Minibinder design against Odorant Binding Protein 4

The target is Odorant Binding Protein 4 from Ditrysia.

Target sequence: MTRAQVKNTMTMMKKQCLPKTGATEDKVARIEEGVFIEEHSVMCYIACVYKAIQVVKNDRLDIGLVSKQIDLLYPQNMKESAKKAAGQCVSIQDKYSDMCEAIFYATKCYYEADPSTFIFP

Starting binder sequence: GKLKLTEKERKERVLDVKILLMFIELYAEQLIEKAKEKGEEEGGRLLERAEKEIEDRRRFARRLKRILKSGDDEELEELLEELEEYQSRLI

This is the structural model for those sequences.
């Protein structure tokens, strides 16, 4: 898929995740730009989007599932860089017992490792 | 008909439906993998749920096929809405 098509797919999940988590548009609008507001509703919004695209296992981002989805969905020229960035960051989740916090900080790490391949609604 | 999509809009809706069908399949795959880690009773329940998800996906896929044949844009929008609601229950 193209970057725009991947973004559109994840945006379909946003429609369900905002009401489910109580997050507001203004607080999640700039995640793709690296603005990670440290509020639990925002953290759970990020987790909700990832659950919807089937990359969460046992309340954690799963590197196998993430790699599978990158291979299925991402443009060819982004696949290896995106998988490398994700691989660097999944262990951060071990520091947190809370799913939303674990996924939030892993996602922030992912953005910081490779902003150019980071796609988020 | 009443609702008329441009060709581009129709292609986008069809792609969205196909993507949501793929997520149902992936959810079923996760249930099957999880069942391998559980005891006989819980594992069996997860497999039964996975079979239901696969069956539902097949019904949605057949409905999409009929809609593509008929060209009914209202039914396409309705299917997409139903799939979005279905997906929300999997989250």
């Amino acid at each position: 898929m193209t970057r725009a098509q991947v973004k559109n797919t994840m945006t379909m999940m946003k429609k369900q995740c905002l009401p489910k988590t109580g997050a507001t548009e203004d607080k999640v609008a700039r995640i793709e730009e690296g603005v990670f507001i440290e509020e639990h509703s925002v953290m759970c919004y990020i987790a909700c989007v990832y659950k919807a695209i089937q990359v969460v296992k046992n309340d954690r981002l799963d590197i196998g599932l993430v790699s599978k989805q990158i291979d299925l969905l991402y443009p060819q020229n982004m696949k290896e860089s995106a998988k490398k960035a994700a691989g660097q960051c999944v262990s951060i989740q071990d520091k947190y017992s809370d799913m939303c916090e674990a996924i939030f900080y892993a996602t922030k790490c992912y953005y910081e490792a490779d902003p150019s391949t980071f796609i988020f609604p | 008909g009443k609702l008329k999509l441009t060709e581009k809009e129709r292609k986008e809706r069809v792609l969205d439906v196909k993507i949501l069908l793929m997520f149902i399949e992936l959810y079923a795959e996760q249930l099957i993998e999880k069942a391998k880690e559980k005891g006989e009773e819980e594992g069996g329940r997860l497999l039964e749920r996975a079979e239901k998800e696969i069956e539902d996906r097949r019904r949605f896929a057949r409905r999409l096929k009929r809609i593509l044949k008929s060209g009914d844009d209202e039914e396409l929008e309705e299917l997409l809405e139903e799939l979005e609601e279905y997906q929300s229950r999997l989250i």

All structures and binding outcomes here are computed predictions, not measurements.

The first candidate changes binder valine 14 to isoleucine and tyrosine 27 to histidine, both in helix 1. The predicted consequence for complex formation is no real difference. Position 14 has no steady contact with the target before or after, and His27 rests against target Gln54 as the tyrosine does, so a smaller ring seems sufficient. The starting design remains the current lead.

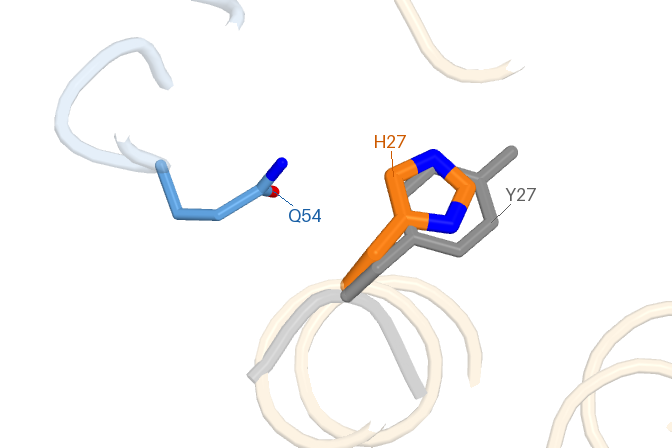
Tyrosine 27 to histidine beside target Gln54, with the old side chain gray, the new one orange and the target blue. Here and below, any dashes link polar atoms that lie close in one sampled model; some don't hold up in repeat predictions, and the text doesn't count them.

With phenylalanine 23 to isoleucine, also in helix 1, the binder is predicted to bind about equally well. The ring lies against target Thr9, Met13 and Ile53, whereas isoleucine only grazes target Met13, Ala52 and Gln54. Binder Leu26 picks up a contact with target Lys68, which may compensate. The substitution is not kept.

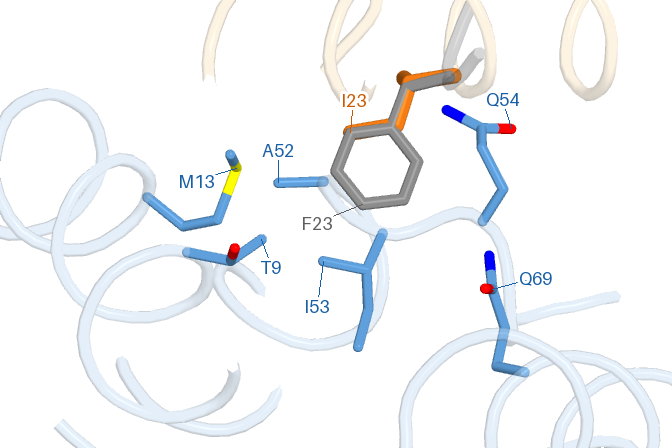
Phenylalanine 23 to isoleucine among target Thr9, Met13, Ala52, Ile53, Gln54 and Gln69.

Introduced together into helix 1, phenylalanine 23 to threonine and glutamate 29 to tyrosine severely compromise predicted affinity. The variant cannot be placed reliably on the target, so its contacts are unknown. It gives up both a hydrophobic ring and the salt bridge from Glu29 to target Lys68, and either loss could matter.

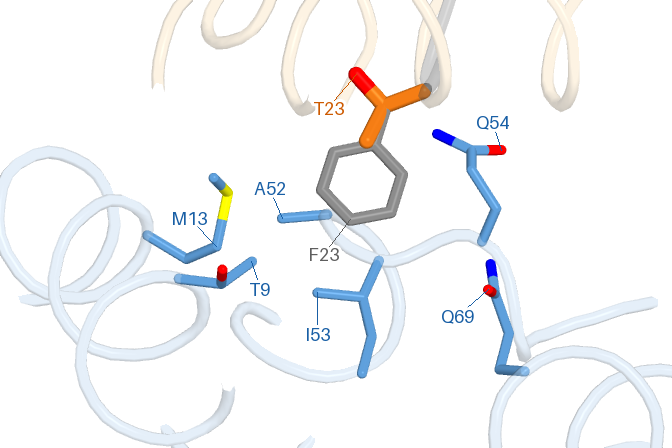
Phenylalanine 23 to threonine, overlaid on the current lead's pose near target Thr9, Met13 and Ile53.

The next candidate pairs tyrosine 27 to asparagine with glutamine 87 to tryptophan in helix 3. The computed result is a loss of binding. Asn27 hydrogen bonds to target Gln54, while Trp87 keeps the glutamine's bond to the target Ala52 backbone and presses against target Met13, Ala52 and Gln54. Binder Phe23 loses touch with that methionine, perhaps crowded by the large indole, but the contacts do not clearly explain the loss.

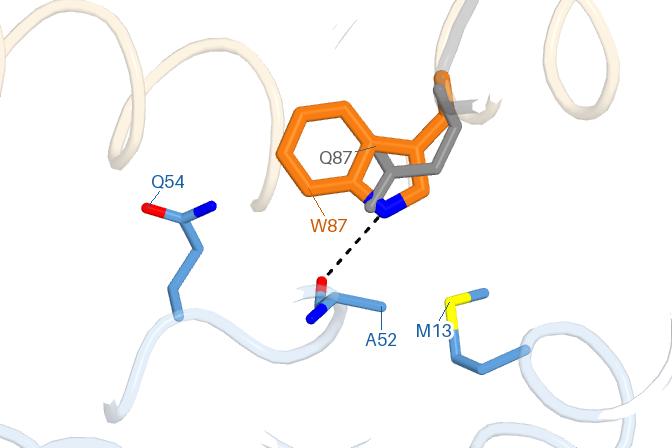
Glutamine 87 to tryptophan beside target Met13, Ala52 and Gln54.

A variant carrying valine 17 to leucine in helix 1 and glutamate 84 to glutamine in helix 3 is expected to bind about as well as the current lead. Neither residue at 17 engages the target steadily. Neutral Gln84 forfeits the salt bridge to target Lys15 and only brushes that area, suggesting the charge pair contributes little. Neither substitution is retained.

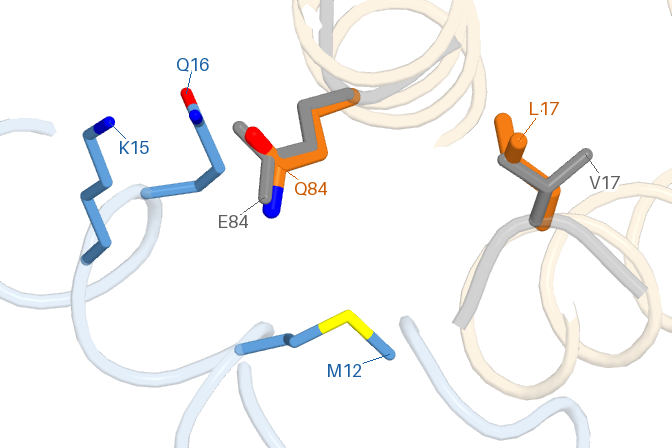
Glutamate 84 to glutamine and valine 17 to leucine, with target Met12, Lys15 and Gln16.

Changing aspartate 16 to tryptophan and glutamate 29 to glutamine, both in helix 1, gives a much lower modelled affinity. No trustworthy bound arrangement emerges. In the current lead, Asp16 hydrogen bonds to target Asn8 and lies against target Met12, where an indole may not fit. The charge facing target Lys68 also disappears, so the causes cannot be separated.

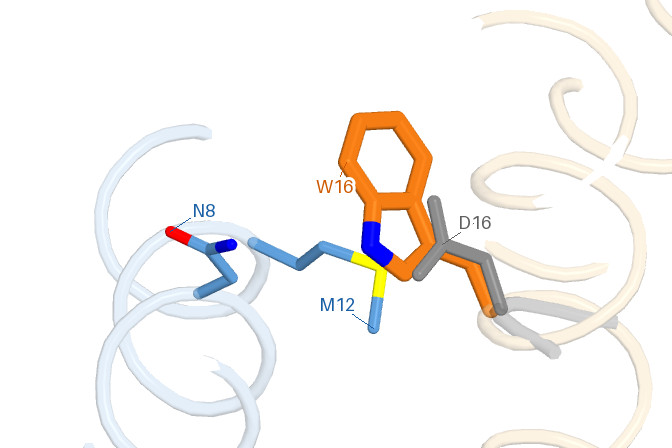
Aspartate 16 to tryptophan near target Asn8 and Met12.

For methionine 22 to tryptophan with leucine 26 to aspartate, both in helix 1, the predicted effect on complex formation is a loss. Met22 only skims the target, while Trp22 lies against its Gln69 and Leu72. Asp26 trades packing on target Gln54 for a salt bridge to target Lys68 and a hydrogen bond to target Gln69. However, binder Gln30 loses its bond to the Gln54 side chain. That, or the cost of stripping water from a carboxylate, may outweigh the additions.

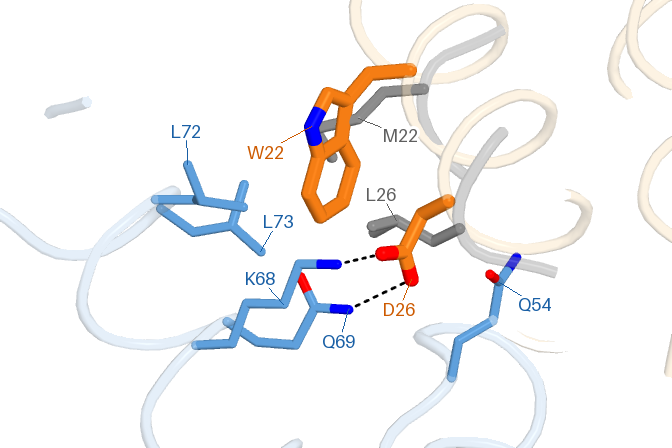
Leucine 26 to aspartate and methionine 22 to tryptophan, with target Gln54, Lys68, Gln69 and Leu72.

The candidate with phenylalanine 23 to asparagine and glutamine 30 to leucine, again in helix 1, is predicted to bind far worse. Its position on the target is uncertain. Asparagine offers a polar amide to a largely hydrophobic patch, and leucine cannot reproduce the hydrogen bonds from Gln30 to the side chain and backbone of target Gln54. Both are plausible causes.

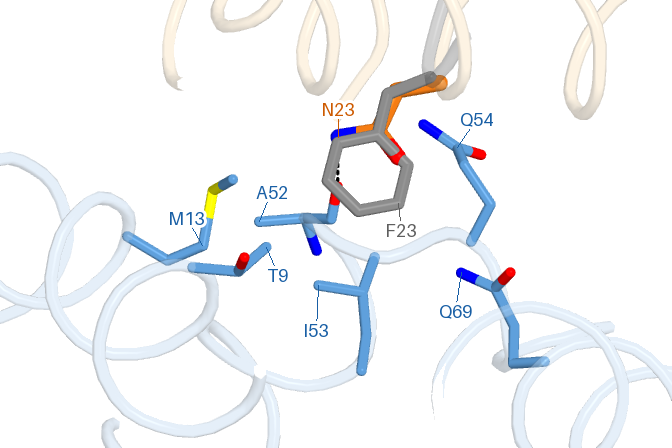
Phenylalanine 23 to asparagine near target Thr9, Met13, Ile53 and Gln54.

Together, phenylalanine 23 to valine and tyrosine 27 to histidine roughly conserve computed affinity. Val23 leaves the ring's former partners and touches target Gln54, which His27 also contacts in place of tyrosine. Position 23 apparently need not be aromatic, since a branched hydrocarbon serves. The current lead is unchanged.

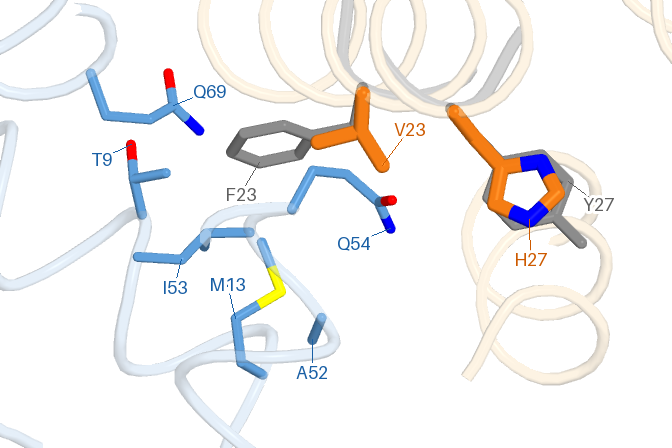
Phenylalanine 23 to valine and tyrosine 27 to histidine, with target Met13, Ile53 and Gln54.

Glutamine 87 to histidine, alone in helix 3, brings a predicted gain in binding. Histidine preserves the hydrogen bond to the target Ala52 backbone and adds packing against target Met13 and Ala52. Its compact ring probably suits this spot by supplying both a hydrogen bond donor and a flat contact surface. This candidate becomes the current lead.

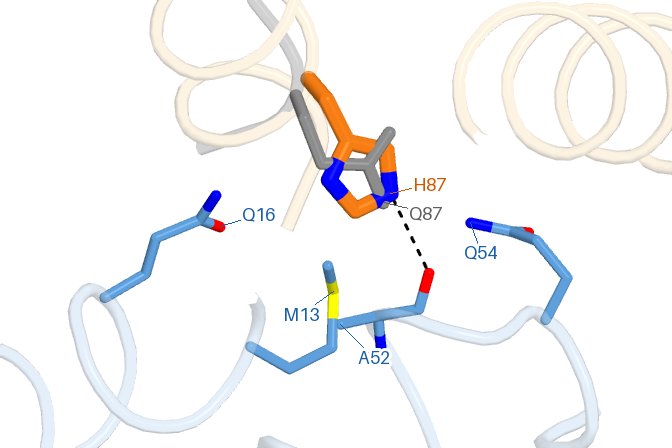
Glutamine 87 to histidine among target Met13, Gln16, Ala52 and Gln54.

On that background, phenylalanine 23 to alanine with tyrosine 27 to arginine is expected to weaken binding greatly. The modelling settles on no dependable complex. Alanine removes most of a side chain that now meets target Thr9, Ile53 and Gln54, while arginine puts a flexible, charged group in place of the ring against Gln54. Their separate effects are unknown.

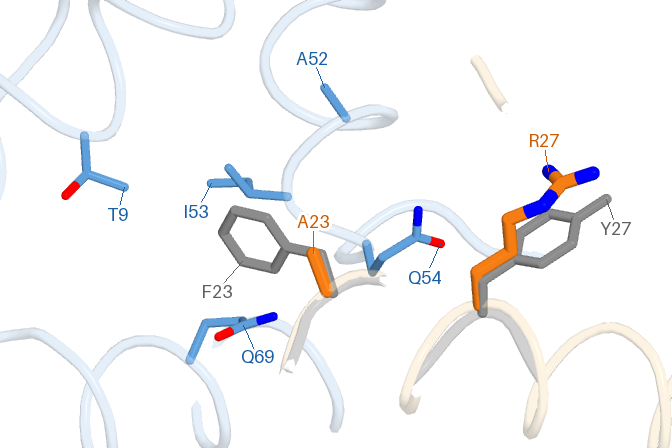
Phenylalanine 23 to alanine and tyrosine 27 to arginine, with target Thr9, Ile53 and Gln54.

Introducing phenylalanine 23 to tyrosine and leucine 26 to serine lowers predicted affinity. Tyr23 leaves target Thr9 but reaches target Met13 and Gln69, hydrogen bonding to the latter. Ser26 still touches target Gln54 but lacks the leucine's contact with target Lys68. Partly burying new hydroxyl groups may cost more than the added bond returns.

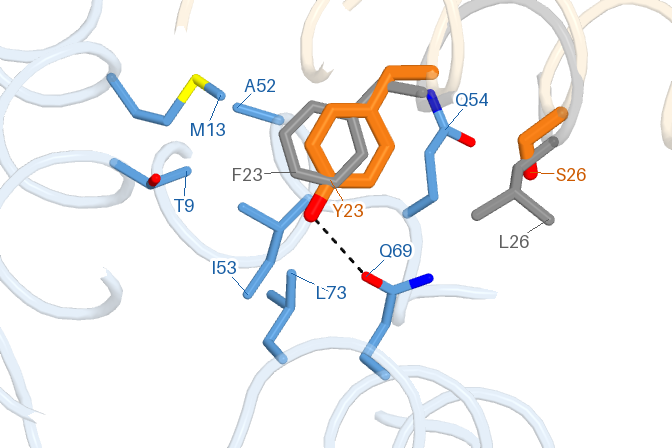
Phenylalanine 23 to tyrosine and leucine 26 to serine, with target Met13, Ile53, Gln54 and Gln69.

For glutamine 30 to valine on its own, the computed consequence is a large loss of binding. No convincing placement on the target remains. Valine is short and nonpolar, so it cannot replace the hydrogen bond to target Gln54, and it is also a poorer helix former. This single substitution is the clearest evidence that Gln30 matters.

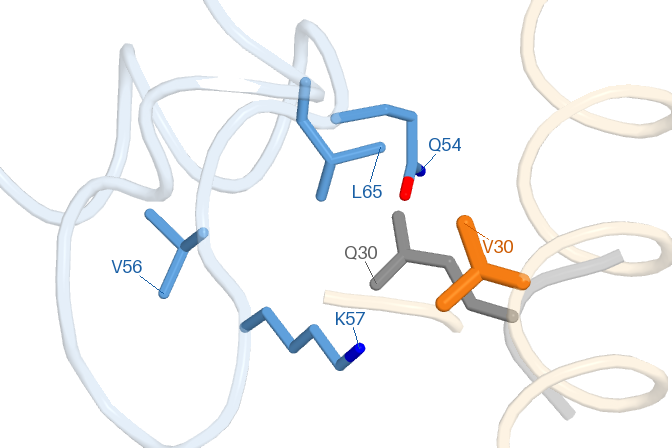
Glutamine 30 to valine near target Gln54, Val56, Lys57 and Leu65.

The helix 1 variant with leucine 15 to threonine and glutamate 29 to glutamine binds worse in the prediction. Leu15 leans on target Gln5 and Glu29 pairs with target Lys68, whereas neither replacement holds a lasting contact. Binder Gln30 gains a bond to the target Gln54 backbone, apparently too little to compensate.

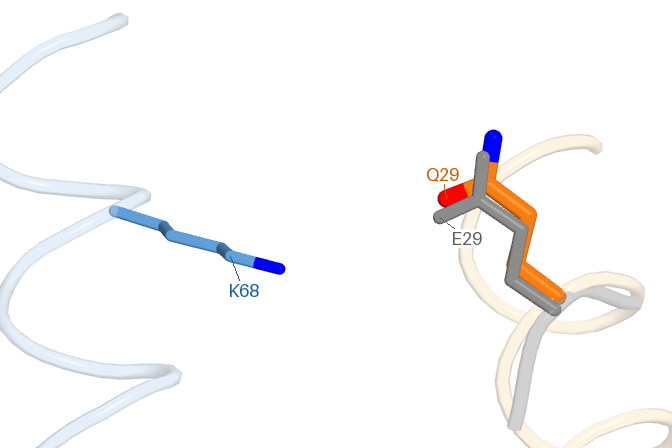
Glutamate 29 to glutamine opposite target Lys68.

Substituting phenylalanine 23 to leucine and leucine 26 to methionine improves modelled affinity. Leu23 holds on to target Ile53 and Gln54 but not Thr9, and Met26 adds target Gln69 to the existing Gln54 and Lys68 contacts. Binder Ile19 parts from target Met1. The two nonpolar side chains may simply fit better together, though neither can be credited alone. Both join His87 in the current lead.

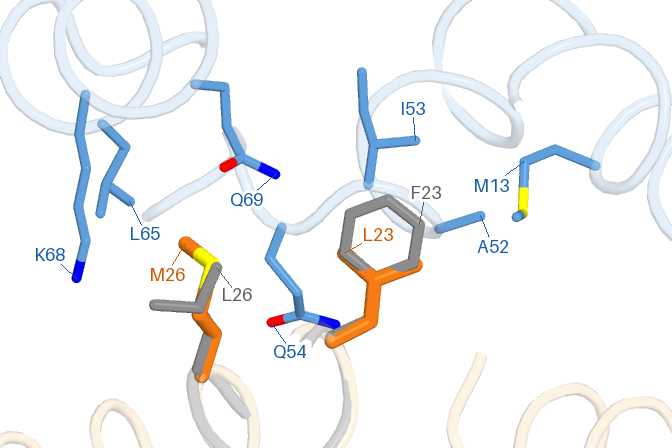
Phenylalanine 23 to leucine and leucine 26 to methionine, with target Ile53, Gln54, Lys68 and Gln69.

Another candidate combines aspartate 16 to lysine with glutamine 30 to alanine. Predicted complex formation suffers heavily, and the bound geometry is unresolved. Lysine reverses the charge beside target Met12, and alanine removes the hydrogen bond to target Gln54. Given the valine result, losing Gln30 might suffice, so the lysine's role is unclear.

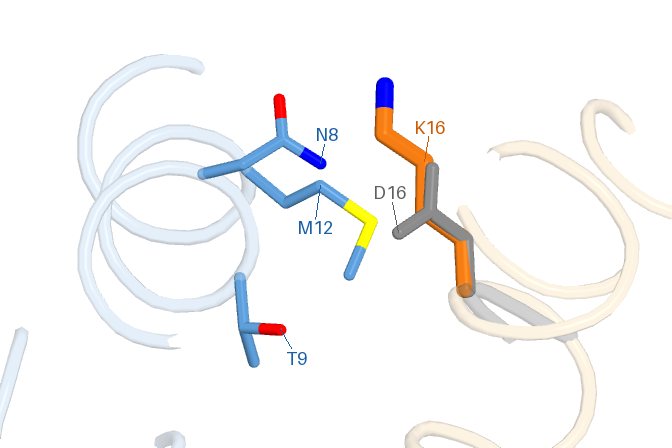
Aspartate 16 to lysine, overlaid on the current lead's pose near target Asn8, Thr9 and Met12.

With methionine 26 to alanine and tyrosine 27 to asparagine, the binder is expected to bind better. Ala26 touches only target Gln54, giving up Lys68 and Gln69, and binder Met22 now settles against that Gln69. Asn27 keeps the tyrosine's packing on target Gln54 and adds a hydrogen bond, as paired amides readily do. Smaller side chains may let the helix sit more snugly, although Asn27 also appears in the weaker Trp87 candidate, so any benefit may depend on context. Both substitutions enter the current lead.

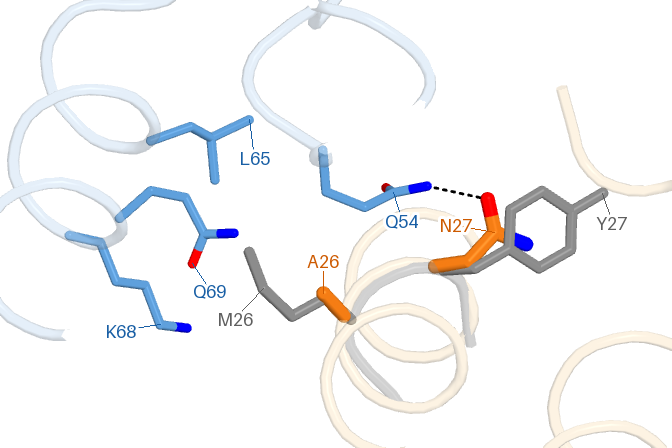
Methionine 26 to alanine and tyrosine 27 to asparagine, with target Gln54, Leu65, Lys68 and Gln69.

Glutamate 29 to aspartate leaves predicted affinity about the same. The shorter side chain scarcely reaches target Lys68, where glutamate forms a salt bridge. A close ion pair therefore seems dispensable here, though nearby negative charge may still help. The current lead keeps Glu29.

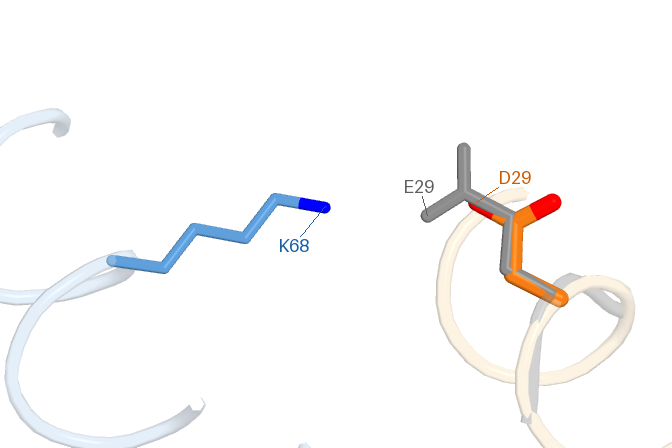
Glutamate 29 to aspartate opposite target Lys68.

Aspartate 16 to asparagine, with isoleucine 91 to valine in the binder's terminal loop, makes no appreciable difference to computed binding. Asn16 retains the hydrogen bond to target Asn8 and the contact with target Met12, suggesting the charge is unnecessary. Val91 stays against target Ala52 but loses target Gln16 and Lys20, at little apparent cost. Neither is carried forward.

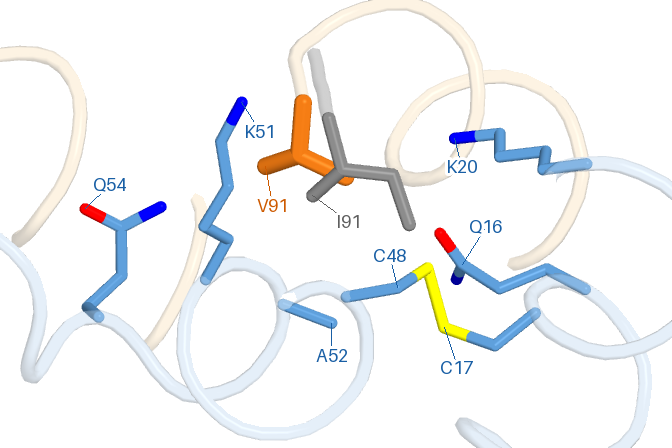
Isoleucine 91 to valine near target Gln16, Lys20, Cys48 and Ala52.

The best design overall carries phenylalanine 23 to leucine, leucine 26 to alanine, tyrosine 27 to asparagine and glutamine 87 to histidine. It is predicted to bind far better than the starting design, with a confidently modelled interface.

Final binder sequence: GKLKLTEKERKERVLDVKILLMLIEANAEQLIEKAKEKGEEEGGRLLERAEKEIEDRRRFARRLKRILKSGDDEELEELLEELEEYHSRLI

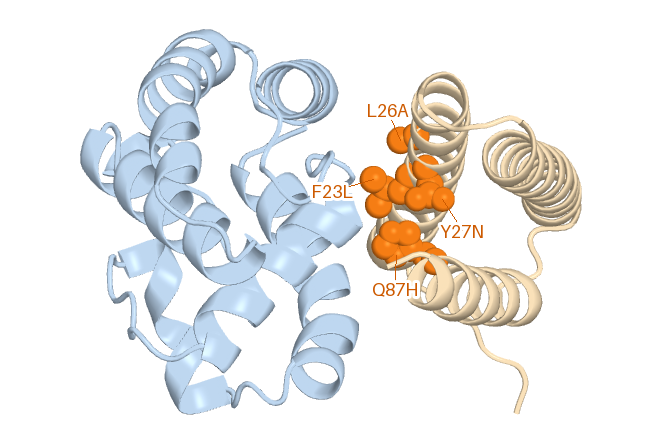
The final complex, with the target pale blue, the binder pale orange and side chains that differ from the start as orange spheres.

The predictions favor a binder whose helix 1 surrounds target Gln54 using positions 23, 26, 27 and 30. Glutamine is strongly favored at 30, where it hydrogen bonds to target Gln54 and the Val56 backbone in the final design, and every candidate replacing it fares far worse. Position 23 suits a hydrophobic side chain, with leucine against target Ile53 in the best design and phenylalanine, isoleucine and valine also tolerated. Alanine at 26 and asparagine at 27 are favored as a pair. On helix 3, histidine at 87 combines a bond to the target Ala52 backbone with packing against target Met13.

Around this core, the predictions support keeping leucine at binder position 15, aspartate or asparagine at 16, and an acidic residue at 29 facing target Lys68. Binder positions 14, 17, 84 and 91 accept the conservative changes tried. Besides replacing Gln30, the choices to avoid are alanine or polar residues at 23, aspartate or serine at 26, arginine at 27, lysine at 16, and tryptophan at 16, 22 or 87. Each of these is seen only alongside a second substitution, so those warnings are tentative. Overall, predicted binding favors compact, well matched side chains, and extra contacts alone do not ensure a gain.